# Fitting a nanobody to a Ramlibacter surface-adhesin E family protein

The nanobody covers a surface of strands and adjoining loops, where hydrophobic and charged side chains lie close together, on a surface-adhesin E family protein from Ramlibacter.

Target sequence: MKKPVLALCCATMSCAAMASWVRVAEDPEAIAYYDPASVEHTAHVATLWELRDFRRAATSASDRVFRSAKSQTQYDCAAERGRVIVQQPFEGQMGEGRALDAPRIDGDWEAIDPGSARAAVLAQVCGK

Starting nanobody: EVQLVESGGGLVQAGGSLRLSCVASGINIRSRAMAWYRQPPGNERDWVATIWVVLKFYADSVKGRFTVSRDNAKNTLYLQMNSLEPEDTATYYCWDDKNKIWGQGTLVTVSS

The two are predicted to dock like this:
Amino acid sequence: MKKPVLALCCATMSCAAMASWVRVAEDPEAIAYYDPASVEHTAHVATLWELRDFRRAATSASDRVFRSAKSQTQYDCAAERGRVIVQQPFEGQMGEGRALDAPRIDGDWEAIDPGSARAAVLAQVCGK
Amino acid sequence: EVQLVESGGGLVQAGGSLRLSCVASGINIRSRAMAWYRQPPGNERDWVATIWVVLKFYADSVKGRFTVSRDNAKNTLYLQMNSLEPEDTATYYCWDDKNKIWGQGTLVTVSS
């Protein structure tokens, strides 16, 4: 990959290549971020990528160790509800390293607690 | 109405094993964080383990000995406790942080 610097630049500028994580909340377990460039609206629903950077390592059922997770989430801006569609753990901090390939989960829509990390994201993506 | 009902506690000798259950109703636990806490006699409740979708988190004192899991079809959270020590003696509680709901607890006593 040494000579394809221009190809690397094109690859790094692809829609899927770069996330600019914006910090939205922190608690004793993790720091929460979202990627503003990933936000897409369809009617009253925002779909985006979020990241939780864990202070304490997690494991999966396979006993691999994970230090962060990216989640594709949806927010219903009208009803002020949210859900997780995909959770993808990563072995490194900040979404780095090997990922666990996890199936799409399509979680249930749930009310958003005031003061939570999800409430901070809702405010950012729904203009509330 | 959301309810969490723990069961499976009892008296067990040190080195033994026990599996706790928490049956949830009024919520679906598959896509949210669920936790186990324990309250030793005369002490505050301490966090034990959390399961969040596919990820599991453990307190240092139980790592390698306890396993949290769930059965989505039964809407039931489990805590498998192995290599029990007298220090594990406590009332164990299931917790839904979303709704701020505790179960009634199940007592685990580990004898020497």
């Amino acid at each position: 990959m040494k000579k394809p610097v221009l190809a690397l630049c094109c690859a790094t500028m692809s829609c899927a290549a770069m996330a600019s994580w914006v910090r939205v909340a922190e608690d004793p377990e993790a720091i929460a971020y979202y990627d503003p460039a990933s936000v897409e609206h369809t009617a009253h629903v925002a779909t985006l990528w979020e990241l939780r950077d864990f202070r304490r390592a997690a494991t999966s059922a396979s006993d691999r160790v994970f230090r962060s997770a990216k989640s594709q989430t949806q927010y219903d801006c009208a009803a002020e509800r949210g859900r997780v569609i995909v959770q993808q753990p990563f072995e490194g901090q900040m979404g780095e390293g090997r990922a666990l390939d996890a199936p799409r989960i399509d979680g249930d829509w749930e009310a958003i607690d005031p003061g939570s990390a999800r409430a901070a994201v809702l405010a950012q993506v729904c203009g509330k | 109405e959301v309810q969490l009902v723990e069961s499976g506690g009892g008296l067990v000798q040190a080195g033994g094993s026990l599996r706790l259950s928490c049956v949830a109703s009024g919520i679906n636990i598959r896509s949210r964080a669920m936790a186990w806490y324990r309250q030793p006699p005369g002490n505050e409740r301490d966090w034990v383990a959390t399961i969040w979708v596919v990820l599991k988190f453990y307190a240092d004192s139980v790592k390698g000995r306890f396993t949290v899991s769930r059965d989505n079809a039964k809407n039931t959270l489990y805590l498998q406790m192995n290599s029990l020590e007298p220090e594990d003696t406590a009332t164990y509680y299931c917790w839904d942080d979303k709704n701020k709901i505790w179960g009634q607890g199940t007592l685990v006593t580990v004898s020497s």

All structures and binding effects here are computed, so experiments might show something different. Numbering runs sequentially along each chain, without an antibody scheme. Each mutant is made from the working design, the best nanobody so far.

## Asp97 to Lys

Assume Asp97 to Lys is introduced. Is binding predicted to drop?

Prediction: No, it is predicted to rise. In CDR3, aspartate makes no lasting contact, whereas lysine forms a salt bridge with target Glu29. A positive charge probably suits this acidic loop better. Lys97 is kept.

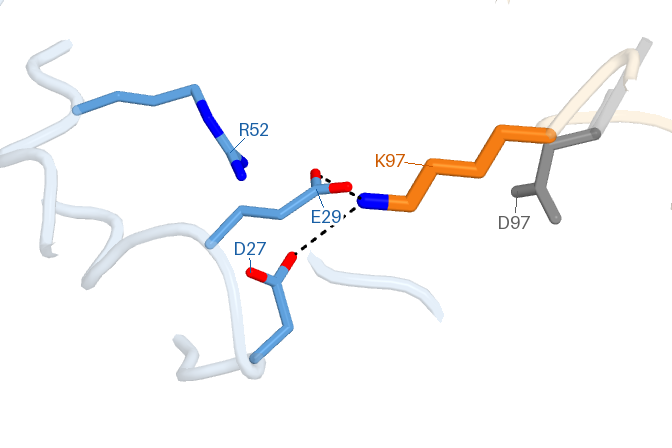
Asp97 to Lys near target Asp27, Glu29 and Arg52, with the old side chain gray, the new orange and target residues blue. Dashes in these pictures mark polar contacts in a single prediction; the description keeps to bonds found in a majority of the models.

## Arg30 to Ser and Val54 to Glu

Will Arg30 to Ser with Val54 to Glu let the nanobody engage more strongly?

Prediction: No, far less strongly. Arg30 in CDR1 normally pairs with target Asp108 and hydrogen-bonds to the target backbone at Ile105 and Asp106, while Val54 in CDR2 rests against target Pro89. The mutant cannot be placed reliably, so either mutation could be responsible. Both are discarded.

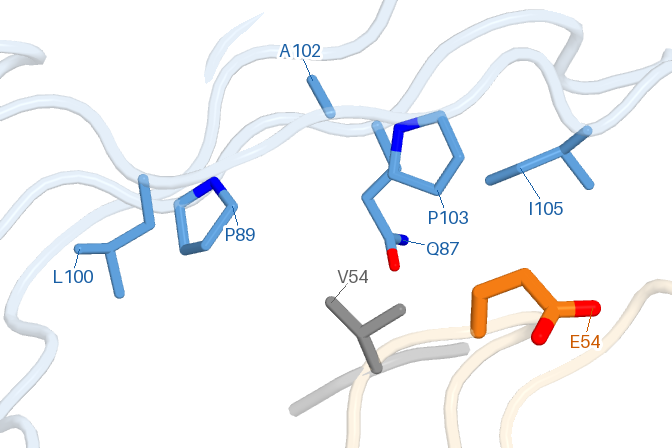
Val54 to Glu near target Gln87, Pro89 and Pro103.

## Ser31 to Asp and Leu55 to Gln

Is Ser31 to Asp with Leu55 to Gln an upgrade?

Prediction: No, it is a large downgrade. No dependable bound structure emerges. Ser31 in CDR1 grazes target Asp108 and Glu110, which might repel aspartate. Leu55 in CDR2 nestles among target Phe54, Ala58, Phe66, Gln87 and Pro89, mostly nonpolar company that may suit glutamine poorly. Neither mutation is kept.

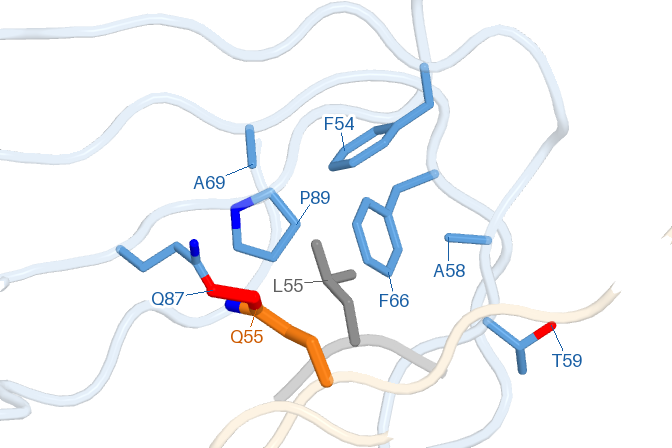
Leu55 to Gln near target Phe54, Phe66 and Pro89.

## Val53 to Leu

True or false: Val53 to Leu changes predicted binding very little.

Prediction: False; binding is expected to improve. This CDR2 side chain still touches target Gln87 and Ile105 and now reaches Val84. The added hydrophobic contact plausibly explains the gain, although nanobody Trp52 loses touch with target Phe54. Leu53 is carried forward.

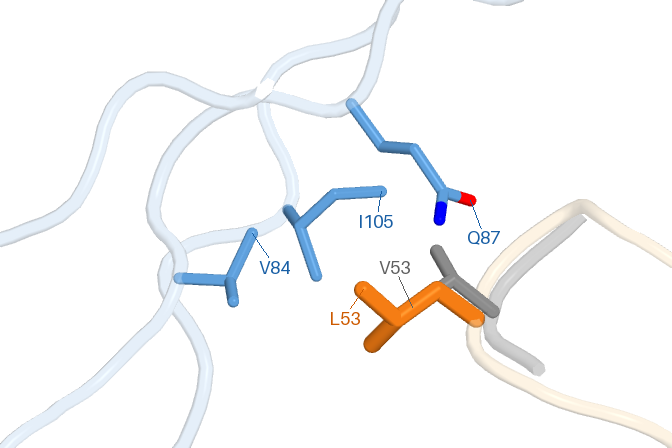
Val53 to Leu beside target Val84, Gln87 and Ile105.

## Val54 to Gln

After Val54 to Gln, how well does the nanobody bind?

Prediction: Probably about as well as before. The backbone hydrogen bond to target Gln87 survives. Glutamine trades packing against target Gln87 and Pro89 for a hydrogen bond to the Gln87 backbone, apparently an even exchange. Val54 stays.

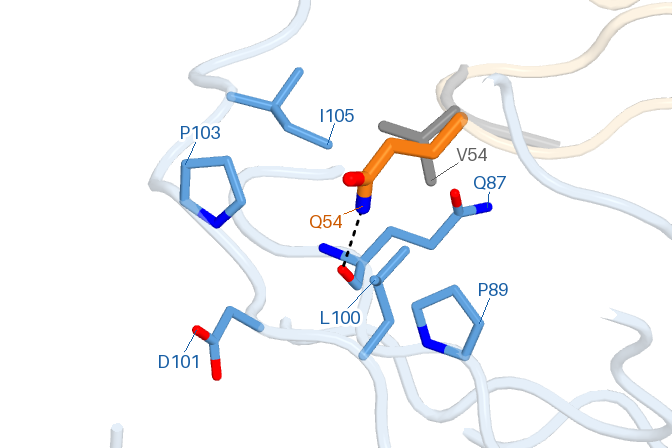
Val54 to Gln near target Gln87, Pro89 and Pro103.

## Arg30 to Glu and Ser31 to Arg

True or false: Arg30 to Glu with Ser31 to Arg would favor binding.

Prediction: False; the pair is predicted to disfavor it. Glu30 loses arginine's hold on the target loop. Arg31 lies against target Asp108 and, like serine, bonds to its backbone, but nanobody Asn28 and Arg32 release target Asp108 and Glu110, respectively. An arginine next door seemingly cannot offset the charge reversal. Both mutations are dropped.

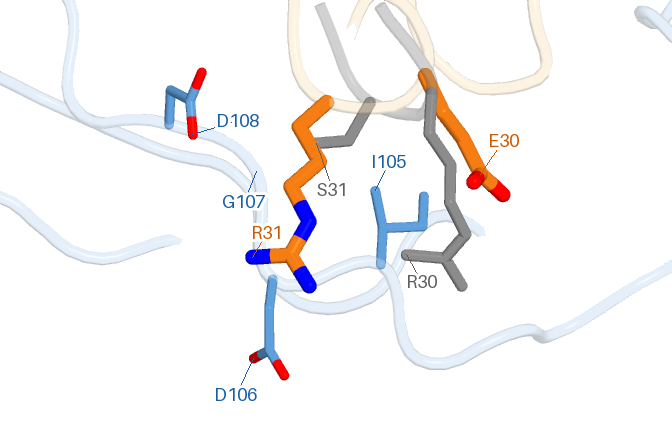
Arg30 to Glu and Ser31 to Arg near target Asp106 and Asp108, with the old nanobody overlaid on the new pose.

## Leu55 to Ile and Lys56 to Leu

Assume Leu55 to Ile and Lys56 to Leu are introduced. Is binding predicted to drop?

Prediction: No, it is predicted to rise. Ile55 retains target Phe54, Phe66 and Gln87, exchanging Ala58 and Pro89 for Ala69. Leu56 preserves a backbone hydrogen bond with target Thr59 and adds contact with Ser60. CDR2 may fit more snugly overall, though this mutant cannot separate the two effects. Both mutations are kept.

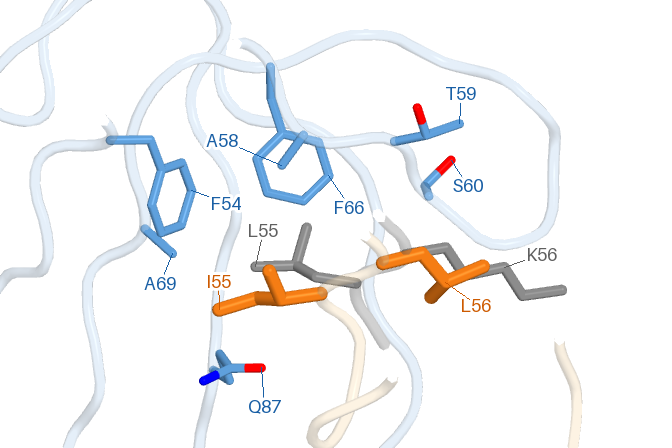
Leu55 to Ile and Lys56 to Leu near target Phe54, Thr59, Ser60 and Phe66.

## Phe57 to Leu

Will Phe57 to Leu let the nanobody engage more strongly?

Prediction: No, about as strongly. In CDR2, leucine still touches target Glu29, Phe54 and Ala58 but gives up Arg56 and Ala57, while nanobody Leu56 gains packing against target Thr59. A smaller hydrophobic group appears sufficient. The working design retains Phe57.

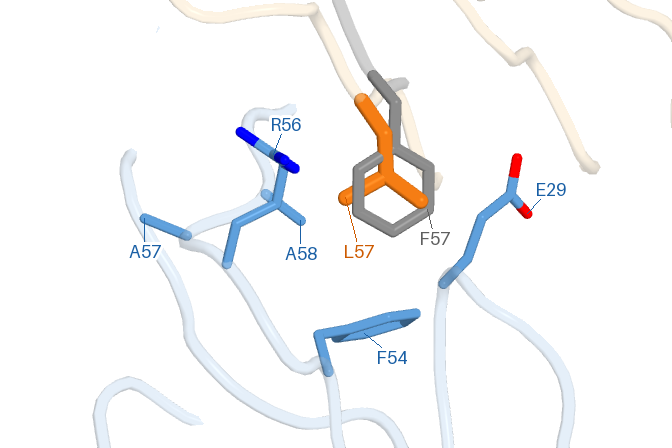
Phe57 to Leu near target Glu29, Phe54 and Arg56.

## Arg30 to Lys and Leu56 to Pro

Is Arg30 to Lys with Leu56 to Pro an upgrade?

Prediction: No, it is a steep downgrade. Lys30 keeps only the hydrogen bond to target Asp106, losing the salt bridge. Pro56, which has no backbone NH to donate, loses the bond to target Thr59. Either loss could be costly, and neither mutation is adopted.

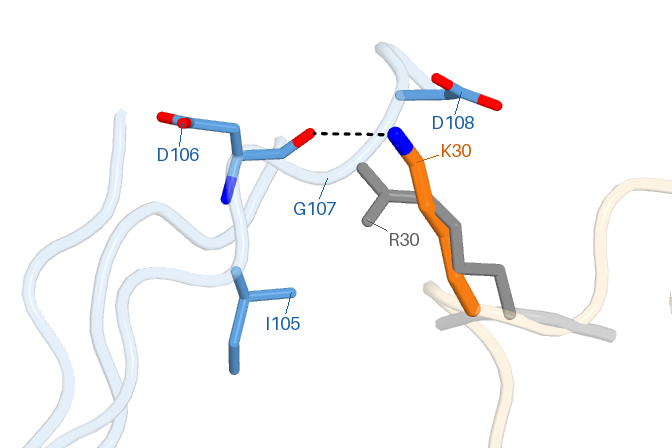
Arg30 to Lys near target Ile105, Asp106 and Asp108.

## Val54 to Arg

True or false: Val54 to Arg changes predicted binding very little.

Prediction: False; modelled binding deteriorates. Arginine keeps the backbone bond to target Gln87 and the contact with Pro103, and adds a hydrogen bond to the target's Asp101 backbone. It loses packing against target Gln87 and Pro89, but so does glutamine without penalty, suggesting that charge or bulk is the problem. Val54 remains.

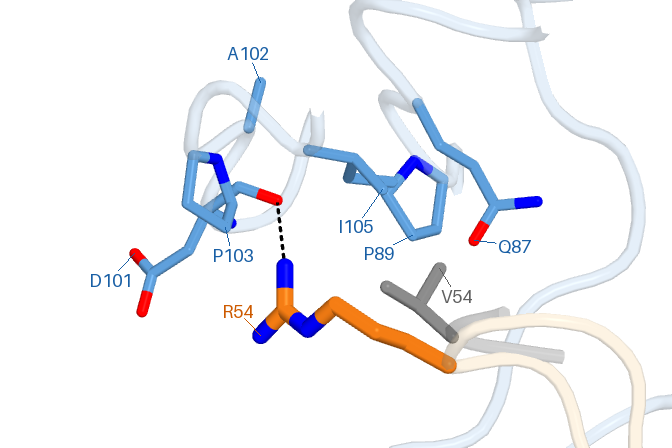
Val54 to Arg near target Gln87, Asp101 and Pro103.

## Leu56 to Val and Phe57 to Tyr

After Leu56 to Val and Phe57 to Tyr, how well does the nanobody bind?

Prediction: Probably far less well. Val56 still bonds to target Thr59 but touches Ala61 instead of Ser60. Tyr57 loses target Arg56, Ala57 and Ala58, and nanobody Trp47 and Tyr58 also release that arginine. This edge of the interface seems to loosen, through either mutation or both. Neither is retained.

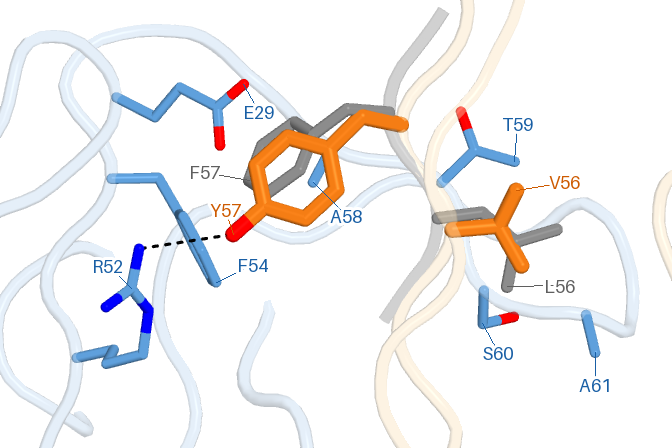
Leu56 to Val and Phe57 to Tyr near target Glu29, Phe54, Thr59 and Ala61.

## Lys98 to Trp

True or false: Lys98 to Trp would favor binding.

Prediction: True, computed binding improves. In CDR3, lysine forms a salt bridge with target Asp113 and a hydrogen bond to the Ala111 backbone. Tryptophan instead lies against target Glu110, Asp113 and Arg118, whose carbon stems may offer its broad ring a useful surface. Nanobody Lys97 also regains its salt bridge with target Glu29, which comes and goes between structures. Trp98 joins the working design.

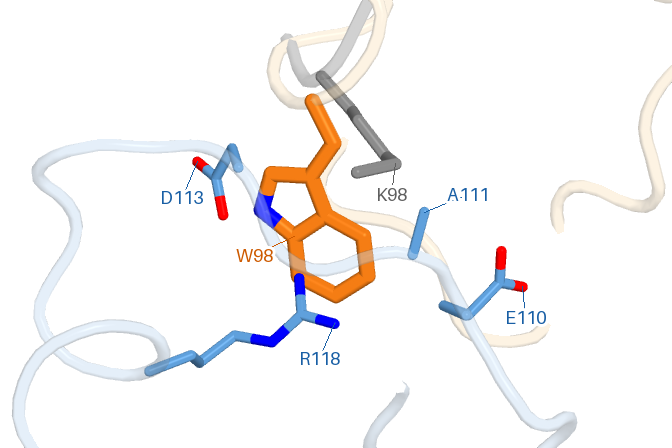
Lys98 to Trp beside target Glu110, Asp113 and Arg118.

## Leu53 to Met

Assume Leu53 to Met is introduced. Is binding predicted to drop?

Prediction: Yes, sharply. Methionine touches the same target residues, Val84, Gln87 and Ile105, although nanobody Trp52 and Trp98 lose target Val84 and Glu110, respectively. The contacts do not clearly explain so large a fall. Leu53 stays.

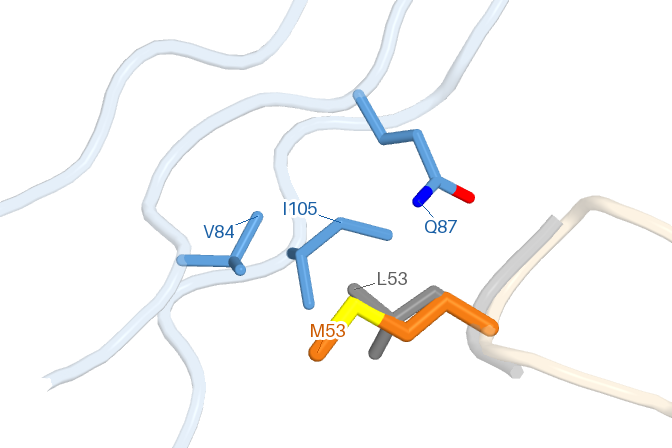
Leu53 to Met beside target Val84, Gln87 and Ile105.

## Ile55 to Leu

Will Ile55 to Leu let the nanobody engage more strongly?

Prediction: No, much less strongly. Leucine recovers target Ala58 and Pro89 but loses Phe66, and nanobody Arg32 loses its salt bridge with target Glu110. This reversal isolates position 55 and suggests that isoleucine's shape matters in the working design, which keeps Ile55.

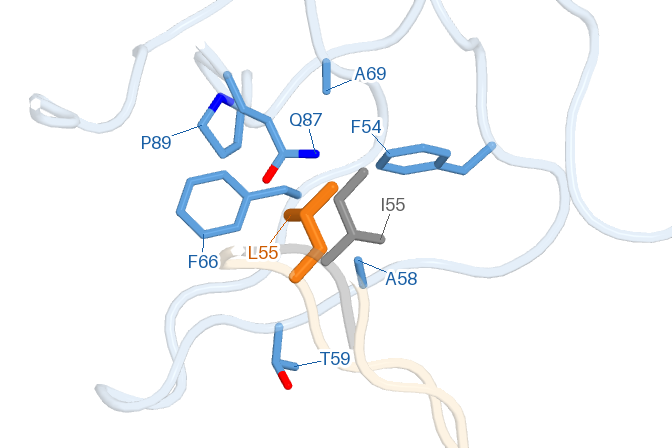
Ile55 to Leu near target Phe54, Ala58, Phe66 and Pro89.

## Leu53 to Gly

Is Leu53 to Gly an upgrade?

Prediction: No, it is a major downgrade. Lacking a side chain, glycine abandons target Val84 and Ile105 and only brushes Gln87. New salt bridges from nanobody Lys97 and Lys100 to target Asp27 and Asp113 apparently cannot replace the lost packing. Leu53 is retained.

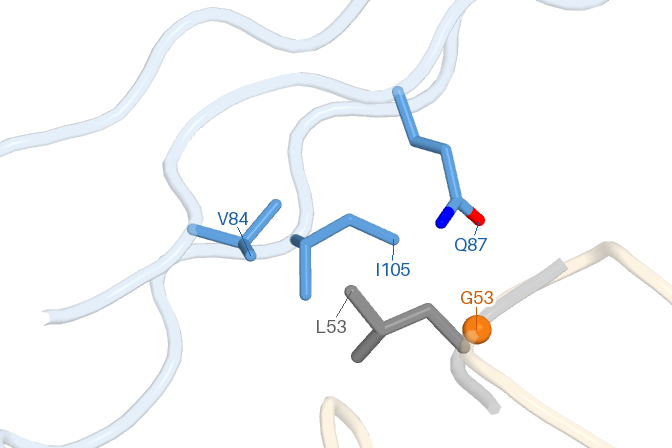
Leu53 to Gly beside target Val84, Gln87 and Ile105.

## Ile55 to Met

True or false: Ile55 to Met changes predicted binding very little.

Prediction: False; modelled binding deteriorates greatly. Methionine still meets target Phe54, Phe66 and Gln87, but nanobody Phe57 loses target Glu29, Arg56 and Ala57. Isoleucine, branched next to the backbone, may brace CDR2 in a way that methionine and leucine cannot. Ile55 stays.

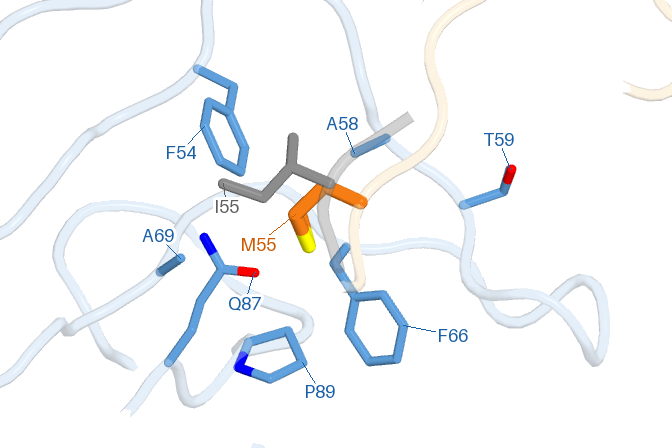
Ile55 to Met near target Phe54, Phe66 and Gln87.

## What this target wants

The best design combines Val53 to Leu, Leu55 to Ile, Lys56 to Leu, Asp97 to Lys and Lys98 to Trp. It is predicted to bind far better than the starting nanobody, with a confidently modelled interface.

Final nanobody: EVQLVESGGGLVQAGGSLRLSCVASGINIRSRAMAWYRQPPGNERDWVATIWLVILFYADSVKGRFTVSRDNAKNTLYLQMNSLEPEDTATYYCWDKWNKIWGQGTLVTVSS

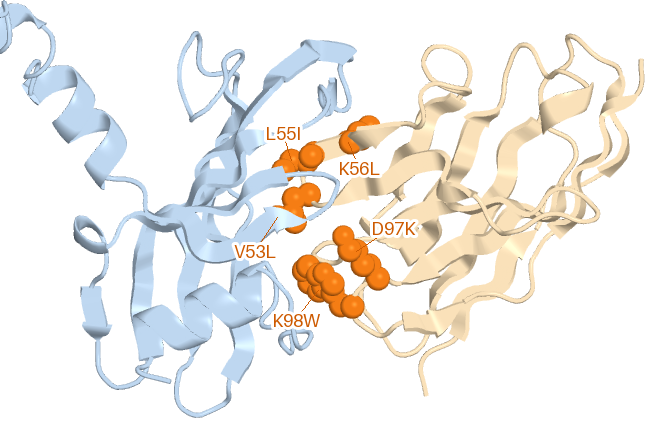
The final complex, with the target pale blue, the nanobody pale orange and mutated side chains as orange spheres.

The predictions favor a precisely shaped hydrophobic CDR2, with Leu53 against target Val84 and Ile105, and Ile55 against target Phe54 and Phe66. Nanobody positions 54 and 56 supply backbone hydrogen bonds. Valine or glutamine serves at 54, leucine fits at 56, and phenylalanine or leucine serves at 57.

Around this core, they favor nanobody Arg30, Arg32 and Lys97 facing target Asp108, Glu110 and Glu29, respectively, and tryptophan's broad ring at nanobody position 98.

They disfavor methionine or glycine at 53, arginine at 54, and leucine or methionine at 55. Replacing Arg30, or introducing Asp31, Glu54, Gln55, Pro56, Val56 or Tyr57, also looks risky, though that evidence comes only from paired mutations.